# Reshaping a Nanobody Interface on a Bacterial HPr Protein

The target is an HPr family phosphocarrier protein from bacteria, and the sequence used here may be one domain of it. Proteins of this family relay phosphate groups during bacterial sugar uptake.

Target sequence: MRAATTTIVNRLGLHARPAMTFVEEASRFIAEITVRKCCEGETVDGKSILQMLMLAGTCGTLIEITADGTDENDALAALVRLVELRFGEDE

The binder is a nanobody, a single antibody domain of 116 residues that meets its target mainly through three loops, CDR1, CDR2 and CDR3. Its residues are numbered sequentially along the chain.

Starting binder sequence: QVQLQESGGGLVQAGGSLRLSCVASGRTSDDYVDVWFRQAPGKERKFVAAIWGGSTAYAESVKGRFTISRDNAKNTVHLQMNSLKPEDTAVYYCHSYYREENREYWGKGTQVTVSS

In silico complex, binder last:
């Protein structure tokens, strides 16, 4: 099991498009993926669009991504990078 | 081009109910996520409720009071808001994301005001 923290930096935060982009990337991996707001939030399933939306992450929110499985390192690296790249949004 | 139009907002006393509707025109796909967001003055736009494939999710602050539903025949998503509180006062935005087109849409918003 590996975990990393990262900050949501796209202007509109986790609306449906970036939430689905995260879910689709996470679903490429075998590892179980969970996400929470640091450091008190309930965890959500990173492979569930509705749970990711429930997270309600806004620009500036610090999140913790946890990956647990055989490909956990690759999954964590990919998902952190996706967040750092603003889910492909220009702002 | 999909367009979203909200209706049903207004002024209501605390404890009252409102039903918001969001009508979509120009849909090009069956695979979409519908979401309600709200934005109070001076605050960030925050998640309220979502529906996808018959499954629903709610913000903790509205769980048990608000119900999202979808009428596919009318291309309409609804938000039933019961037991309204002054803190529910906001502009409510309809939001849809079309997965296969990777396209998203927002309505112009409808004002909900809950008085004490």

No binding was measured: the structures and the outcomes alike come from a prediction model.

The site on the target combines helix and loop. Its helices supply Ala16, Arg17, Met20, Glu24, Ile49, Leu50, Leu53 and Met54, and its loops supply Arg11, Leu12, Leu14, His15, Ala56, Thr58 and Cys59. Much of this surface is nonpolar, with charge at Arg17 and Glu24. In the starting model, the binder's CDR2 lay over Ile49, Leu50 and Met54, while its CDR3 ran along His15, Ala16, Arg17 and Met20. Binder framework residues Phe37, Glu44, Phe47 and Trp106 also touched the target. Each variant below was compared with the incumbent, the best design up to that point.

## CDR2 beside Leu50

The first variant carried I51P, a change in the binder's CDR2. If the binder was given I51P, it was predicted to bind the target much worse, so the starting design remained the incumbent. Ile51 had made only slight contact with the target's Leu50, and the model could not place Pro51 reliably. Proline restricts the backbone, which may have disturbed the loop more than the loss of a small contact would suggest.

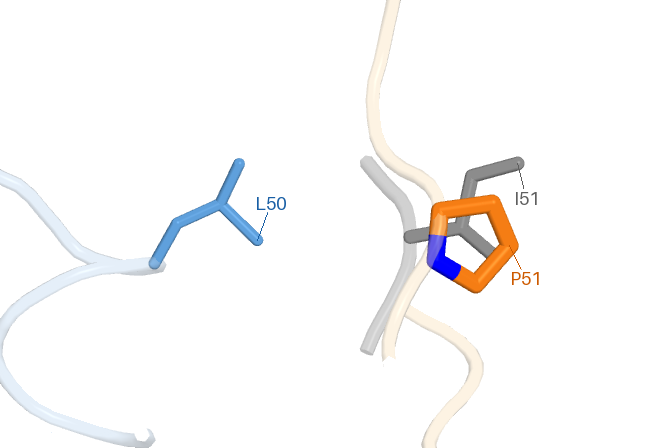
Close-up of I51P, with the old side chain in gray, the new one in orange and the target's Leu50 in blue. In every panel, a dashed line is a polar contact in that particular model; only those that persist from model to model count as bonds in the text.

## CDR3 beside His15 and Arg17

The next change, E104H, fell in the binder's CDR3. The E104H variant showed greatly reduced predicted binding to the target, and the incumbent stood. Glu104 had hydrogen-bonded to the target's His15 and packed against Arg17, although it also lay near Glu89, which has the same negative charge. His104 had no dependable position in the model. The likely cost was the loss of a negative charge beside positively charged Arg17.

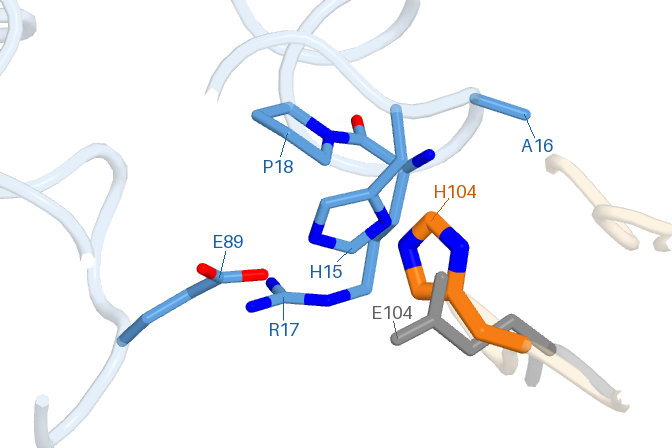
Close-up of E104H laid onto the earlier design's pose, with target residues His15, Ala16, Arg17, Pro18 and Glu89.

## From CDR1 to the rim of CDR2

V35Q altered a CDR1 residue of the binder. Its predicted affinity was a decline from the incumbent, which was therefore kept. Val35 had lightly touched the target's Ala16 and Leu53, both nonpolar, and the model did not settle where Gln35 would go. A longer, polar side chain probably suited these neighbors less well than compact, nonpolar valine.

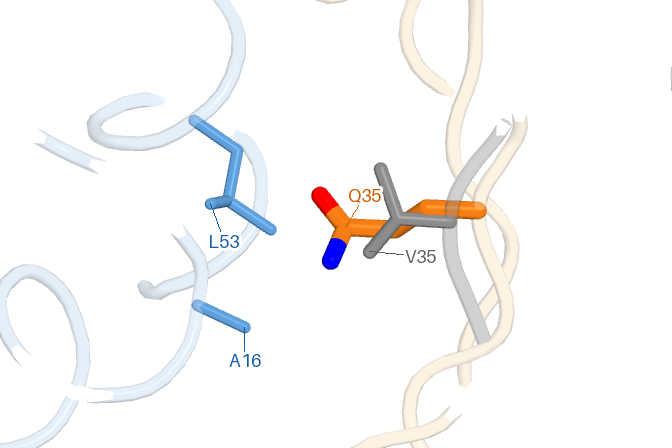
Close-up of V35Q, with target residues Ala16 and Leu53.

S55T, in the binder's CDR2, added a single methyl group. The change was predicted to leave the complex with the target essentially as stable as before, and the incumbent was retained. Ser55 had made marginal contact with the target's Leu50, whereas Thr55 packed against it. The extra nonpolar contact was probably too small to matter.

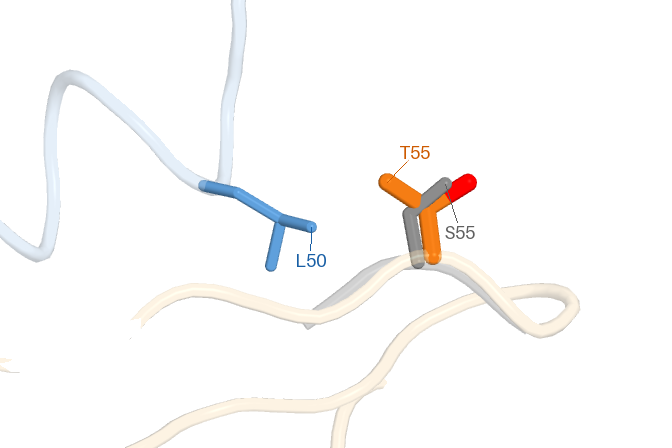
Close-up of S55T, with the target's Leu50.

S29F placed a large aromatic side chain in the binder's CDR1. If the binder was given S29F, it was predicted to bind the target better, and this variant became the incumbent. Neither Ser29 nor Phe29 held a steady contact with the target. The recorded gain lay elsewhere, where the binder's Val33 now packed on the target's Ile49. Phe29 may have acted indirectly, by shifting CDR1, but the contacts do not establish this.

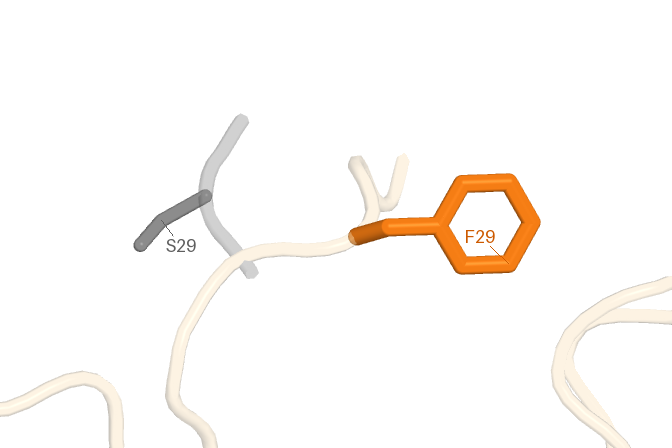
Close-up of S29F, with the old binder laid onto the new pose and no target residue close enough to be drawn.

## The Tyr97 contact in CDR3

Two CDR3 changes were then made together on the S29F design: Y97F+R103P. This variant showed greatly reduced predicted binding to the target, so the S29F design remained the incumbent. Tyr97 had packed against the target's Ala16, Arg17 and Met20, while Arg103 had no steady target contact. Neither replacement could be placed with assurance. Phenylalanine removes tyrosine's hydroxyl group and proline restricts the loop, so either change could have contributed, and this variant cannot separate them.

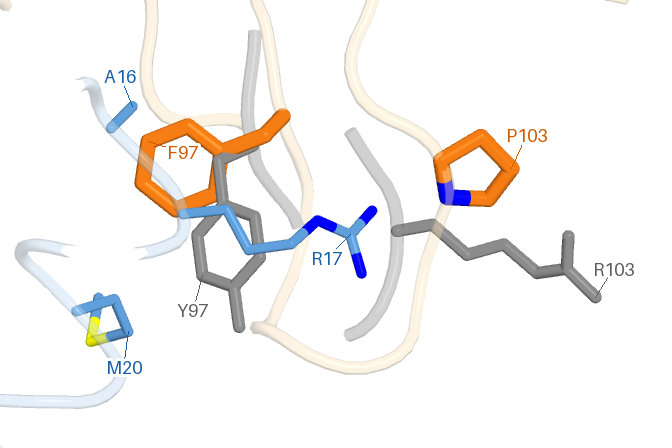
Close-up of Y97F+R103P, with target residues Ala16, Arg17 and Met20.

## CDR2 on the S29F design

S55E returned to the CDR2 position where threonine had been tried, this time introducing a negative charge. Its predicted affinity was an improvement over the incumbent, so S55E was carried forward alongside S29F. Yet Glu55, like Ser55, made only marginal contact with the target's Leu50. The local contacts do not explain the gain.

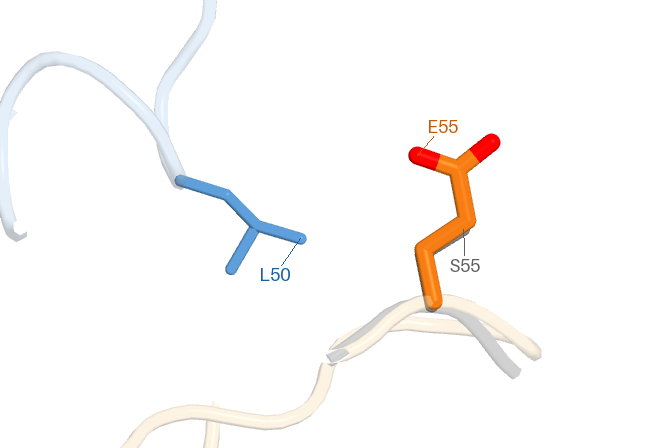
Close-up of S55E, with the target's Leu50.

I51P was then tested again, now on the design containing S29F and S55E. The change was predicted to destabilize the complex with the target, though the decline was not described as large this time, and the incumbent stayed in place. Both Ile51 and Pro51 touched the target's Leu50 only slightly. Elsewhere, the binder's Val35 gained packing on Leu53 and its Trp52 gained packing on Met20, while Val33 lost its contact with Ile49. The new contacts did not rescue the variant, and proline's restriction of the backbone remains a plausible reason.

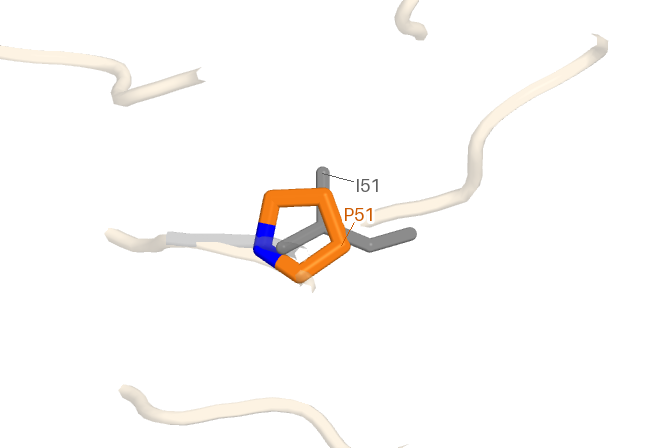
Close-up of I51P on the later design, with no target residue close enough to be drawn.

## CDR3 against Ala16, Arg17 and Met20

Y97I replaced the CDR3 tyrosine with a smaller, branched, nonpolar side chain. If the binder was given Y97I, it was predicted to bind the target much worse, and the incumbent was kept. Ile97 still packed on the same three target residues as Tyr97: Ala16, Arg17 and Met20. Touching the same neighbors was evidently not enough in the model, perhaps because isoleucine lacks tyrosine's broad aromatic ring.

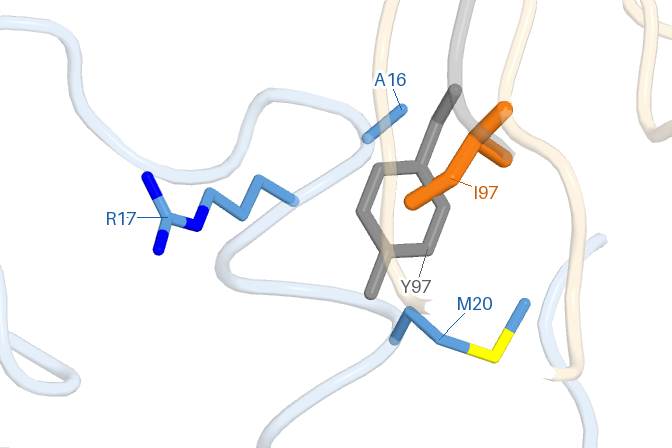
Close-up of Y97I, with target residues Ala16, Arg17 and Met20.

N102W put a bulky aromatic residue elsewhere in the binder's CDR3. The N102W variant showed reduced predicted binding to the target, leaving the incumbent unchanged. Asn102 had made a slight contact with the target's Arg17, and Trp102 kept no steady contact at all. The much larger side chain may simply have fitted poorly here.

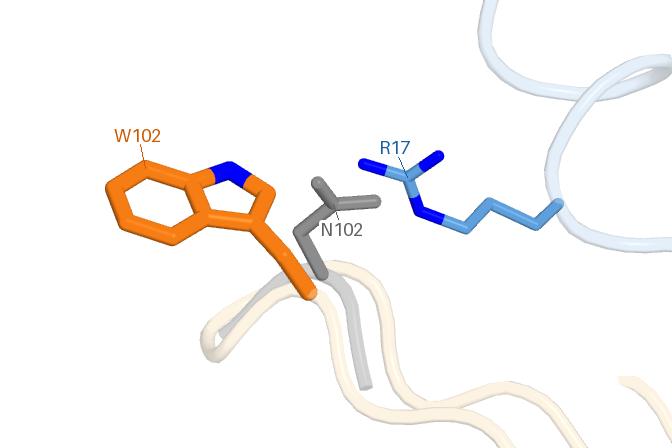
Close-up of N102W, with the target's Arg17.

Y97H kept an aromatic ring at position 97 but made it smaller and more polar. Its predicted affinity was a large decline from the incumbent, which was not replaced. His97 again packed on the target's Ala16, Arg17 and Met20. Together with Y97I, this result suggests that tyrosine's combination of size and aromatic surface mattered more than either a ring or a nonpolar side chain alone.

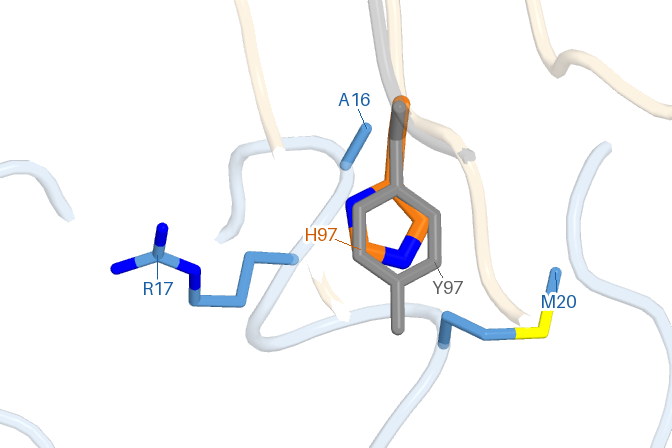
Close-up of Y97H, with target residues Ala16, Arg17 and Met20.

## CDR2 packing and its CDR3 partner

A50G removed one methyl group from the binder's CDR2. The change was predicted to destabilize the complex with the target, and the incumbent was kept. Ala50 had made light contact with the target's Leu50 and Leu53, and Gly50 retained only the touch on Leu50. Losing a little nonpolar surface, and perhaps gaining backbone flexibility, could account for the decline.

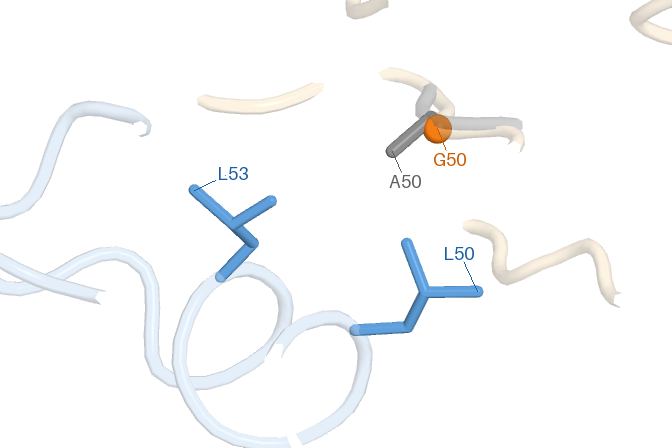
Close-up of A50G, with target residues Leu50 and Leu53.

E55L+Y97L joined a CDR2 change to one in CDR3. If the binder was given both, it was predicted to bind the target worse, so the incumbent held. Leu55 touched the target's Leu50 as slightly as Glu55 had, and Leu97 packed on the same Ala16, Arg17 and Met20 as Tyr97. The binder's Asn102 also gained a hydrogen bond to Thr21, without offsetting the decline. Loss of tyrosine's ring is a plausible contributor, but the change at position 55 prevents a firm assignment.

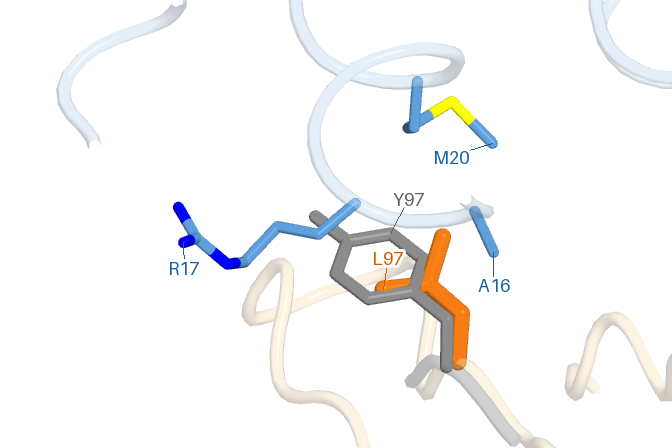
Close-up of Y97L from the E55L+Y97L variant, with target residues Ala16, Arg17 and Met20.

## CDR1 packing and the acid at position 104

V33L+E104D enlarged a nonpolar side chain in CDR1 and shortened an acidic one in CDR3. The variant showed improved predicted binding to the target and became the incumbent. Val33 had packed on the target's Ile49, whereas Leu33 reached Ala16, Ile49 and Leu53. Glu104 had hydrogen-bonded to His15 and packed on Arg17, with Glu89 nearby. Asp104 kept the Arg17 packing and formed a salt bridge with it, while the binder's His95 gained a hydrogen bond to His15. Greater nonpolar contact and well-matched charge are both reasonable explanations, but the gain belongs to the pair.

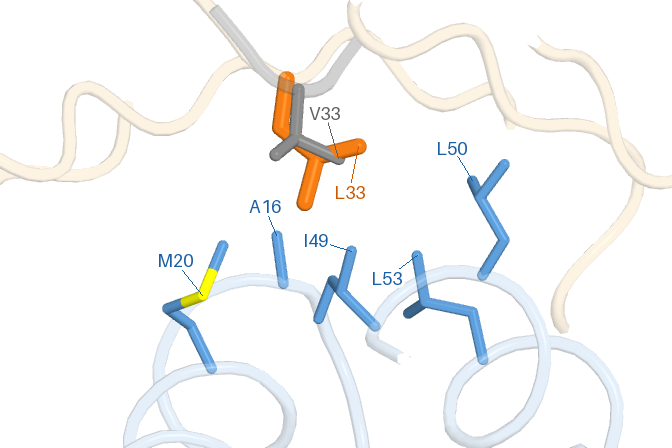
Close-up of V33L from the V33L+E104D variant, with target residues Ala16, Met20, Ile49, Leu50 and Leu53.

Y97F+D104H changed two CDR3 contacts of this new incumbent. Its predicted affinity was a large decline from the incumbent, which was retained. Tyr97 had packed on the target's Ala16, Arg17 and Met20, and Asp104 had paired with Arg17. The model gave neither Phe97 nor His104 a trustworthy position. Removing the acid beside Arg17 probably hurt, as it may have in E104H, but the share due to Y97F remains unknown.

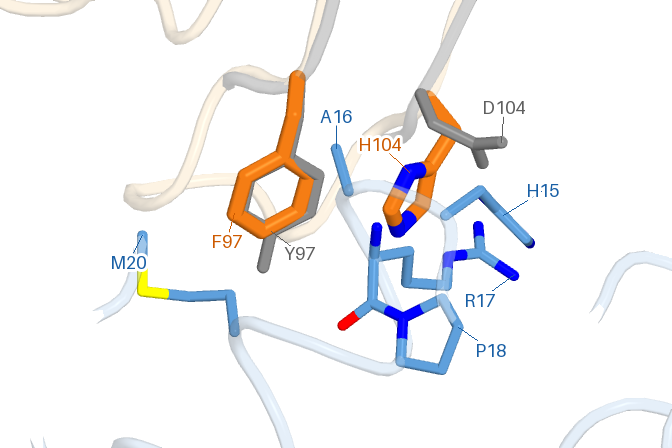
Close-up of Y97F+D104H laid onto the earlier design's pose, with target residues His15, Ala16, Arg17, Pro18 and Met20.

L33T replaced the CDR1 leucine with a smaller, more polar residue. The change was predicted to destabilize the complex with the target severely, and the incumbent was kept. Leu33 had packed on the target's Ala16, Ile49 and Leu53; Thr33 made only slight contact with Ala16 and Leu53. The loss of nonpolar surface offers a simple explanation.

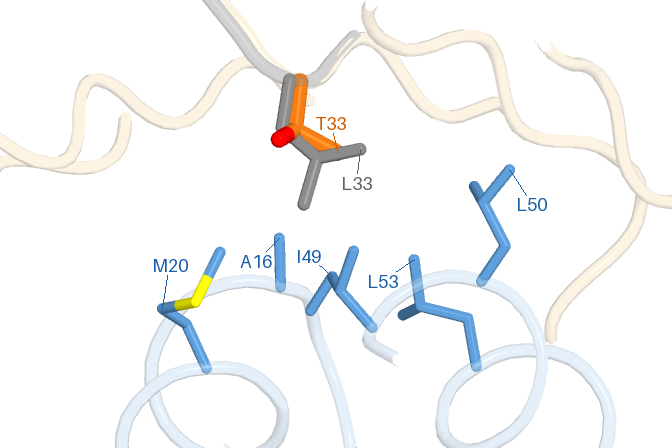
Close-up of L33T, with target residues Ala16, Met20, Ile49, Leu50 and Leu53.

## The assembled interface

The best design combined S29F, V33L, S55E and E104D, and its predicted binding was far better than that of the starting binder.

Final binder sequence: QVQLQESGGGLVQAGGSLRLSCVASGRTFDDYLDVWFRQAPGKERKFVAAIWGGETAYAESVKGRFTISRDNAKNTVHLQMNSLKPEDTAVYYCHSYYREENRDYWGKGTQVTVSS

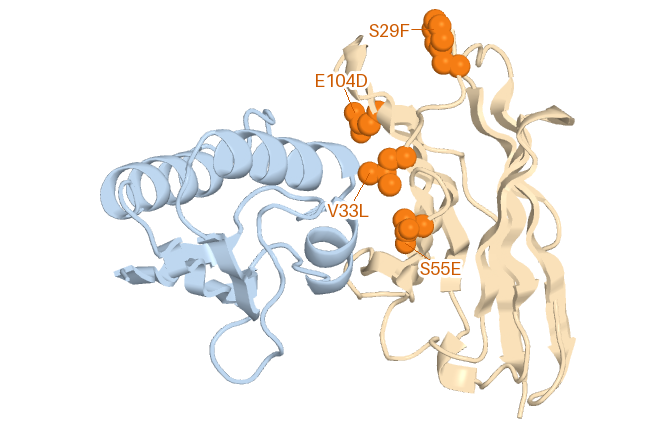
The whole final complex, with the target in pale blue, the binder in pale orange and the changed side chains S29F, V33L, S55E and E104D as orange spheres.

## What this target wants from a binder

The predictions favor a nonpolar CDR1 and CDR2 surface against the target's Ala16, Ile49, Leu50, Leu53 and Met54. At position 33, leucine was strongly preferred to threonine; its advantage over valine is less certain because V33L arrived with E104D. Valine at 35 and alanine at 50 were preferred to glutamine and glycine, respectively. Proline at 51 is best avoided, having lowered the predicted binding in two backgrounds.

In CDR3, tyrosine at 97 appears to be the best match for Ala16, Arg17 and Met20. Isoleucine and histidine were much poorer when tested alone, while the phenylalanine and leucine results were clouded by accompanying changes. Position 104 favors an acid beside Arg17: histidine was poor there alone and in combination, but aspartate's advantage over glutamate remains unproven. Tryptophan at 102 is also best avoided.

The predictions also favored phenylalanine at 29 and glutamate at 55, although neither gained a firm target contact of its own. They are useful choices in this design, but weaker grounds for a general rule than the nonpolar packing and the charge pairing with Arg17.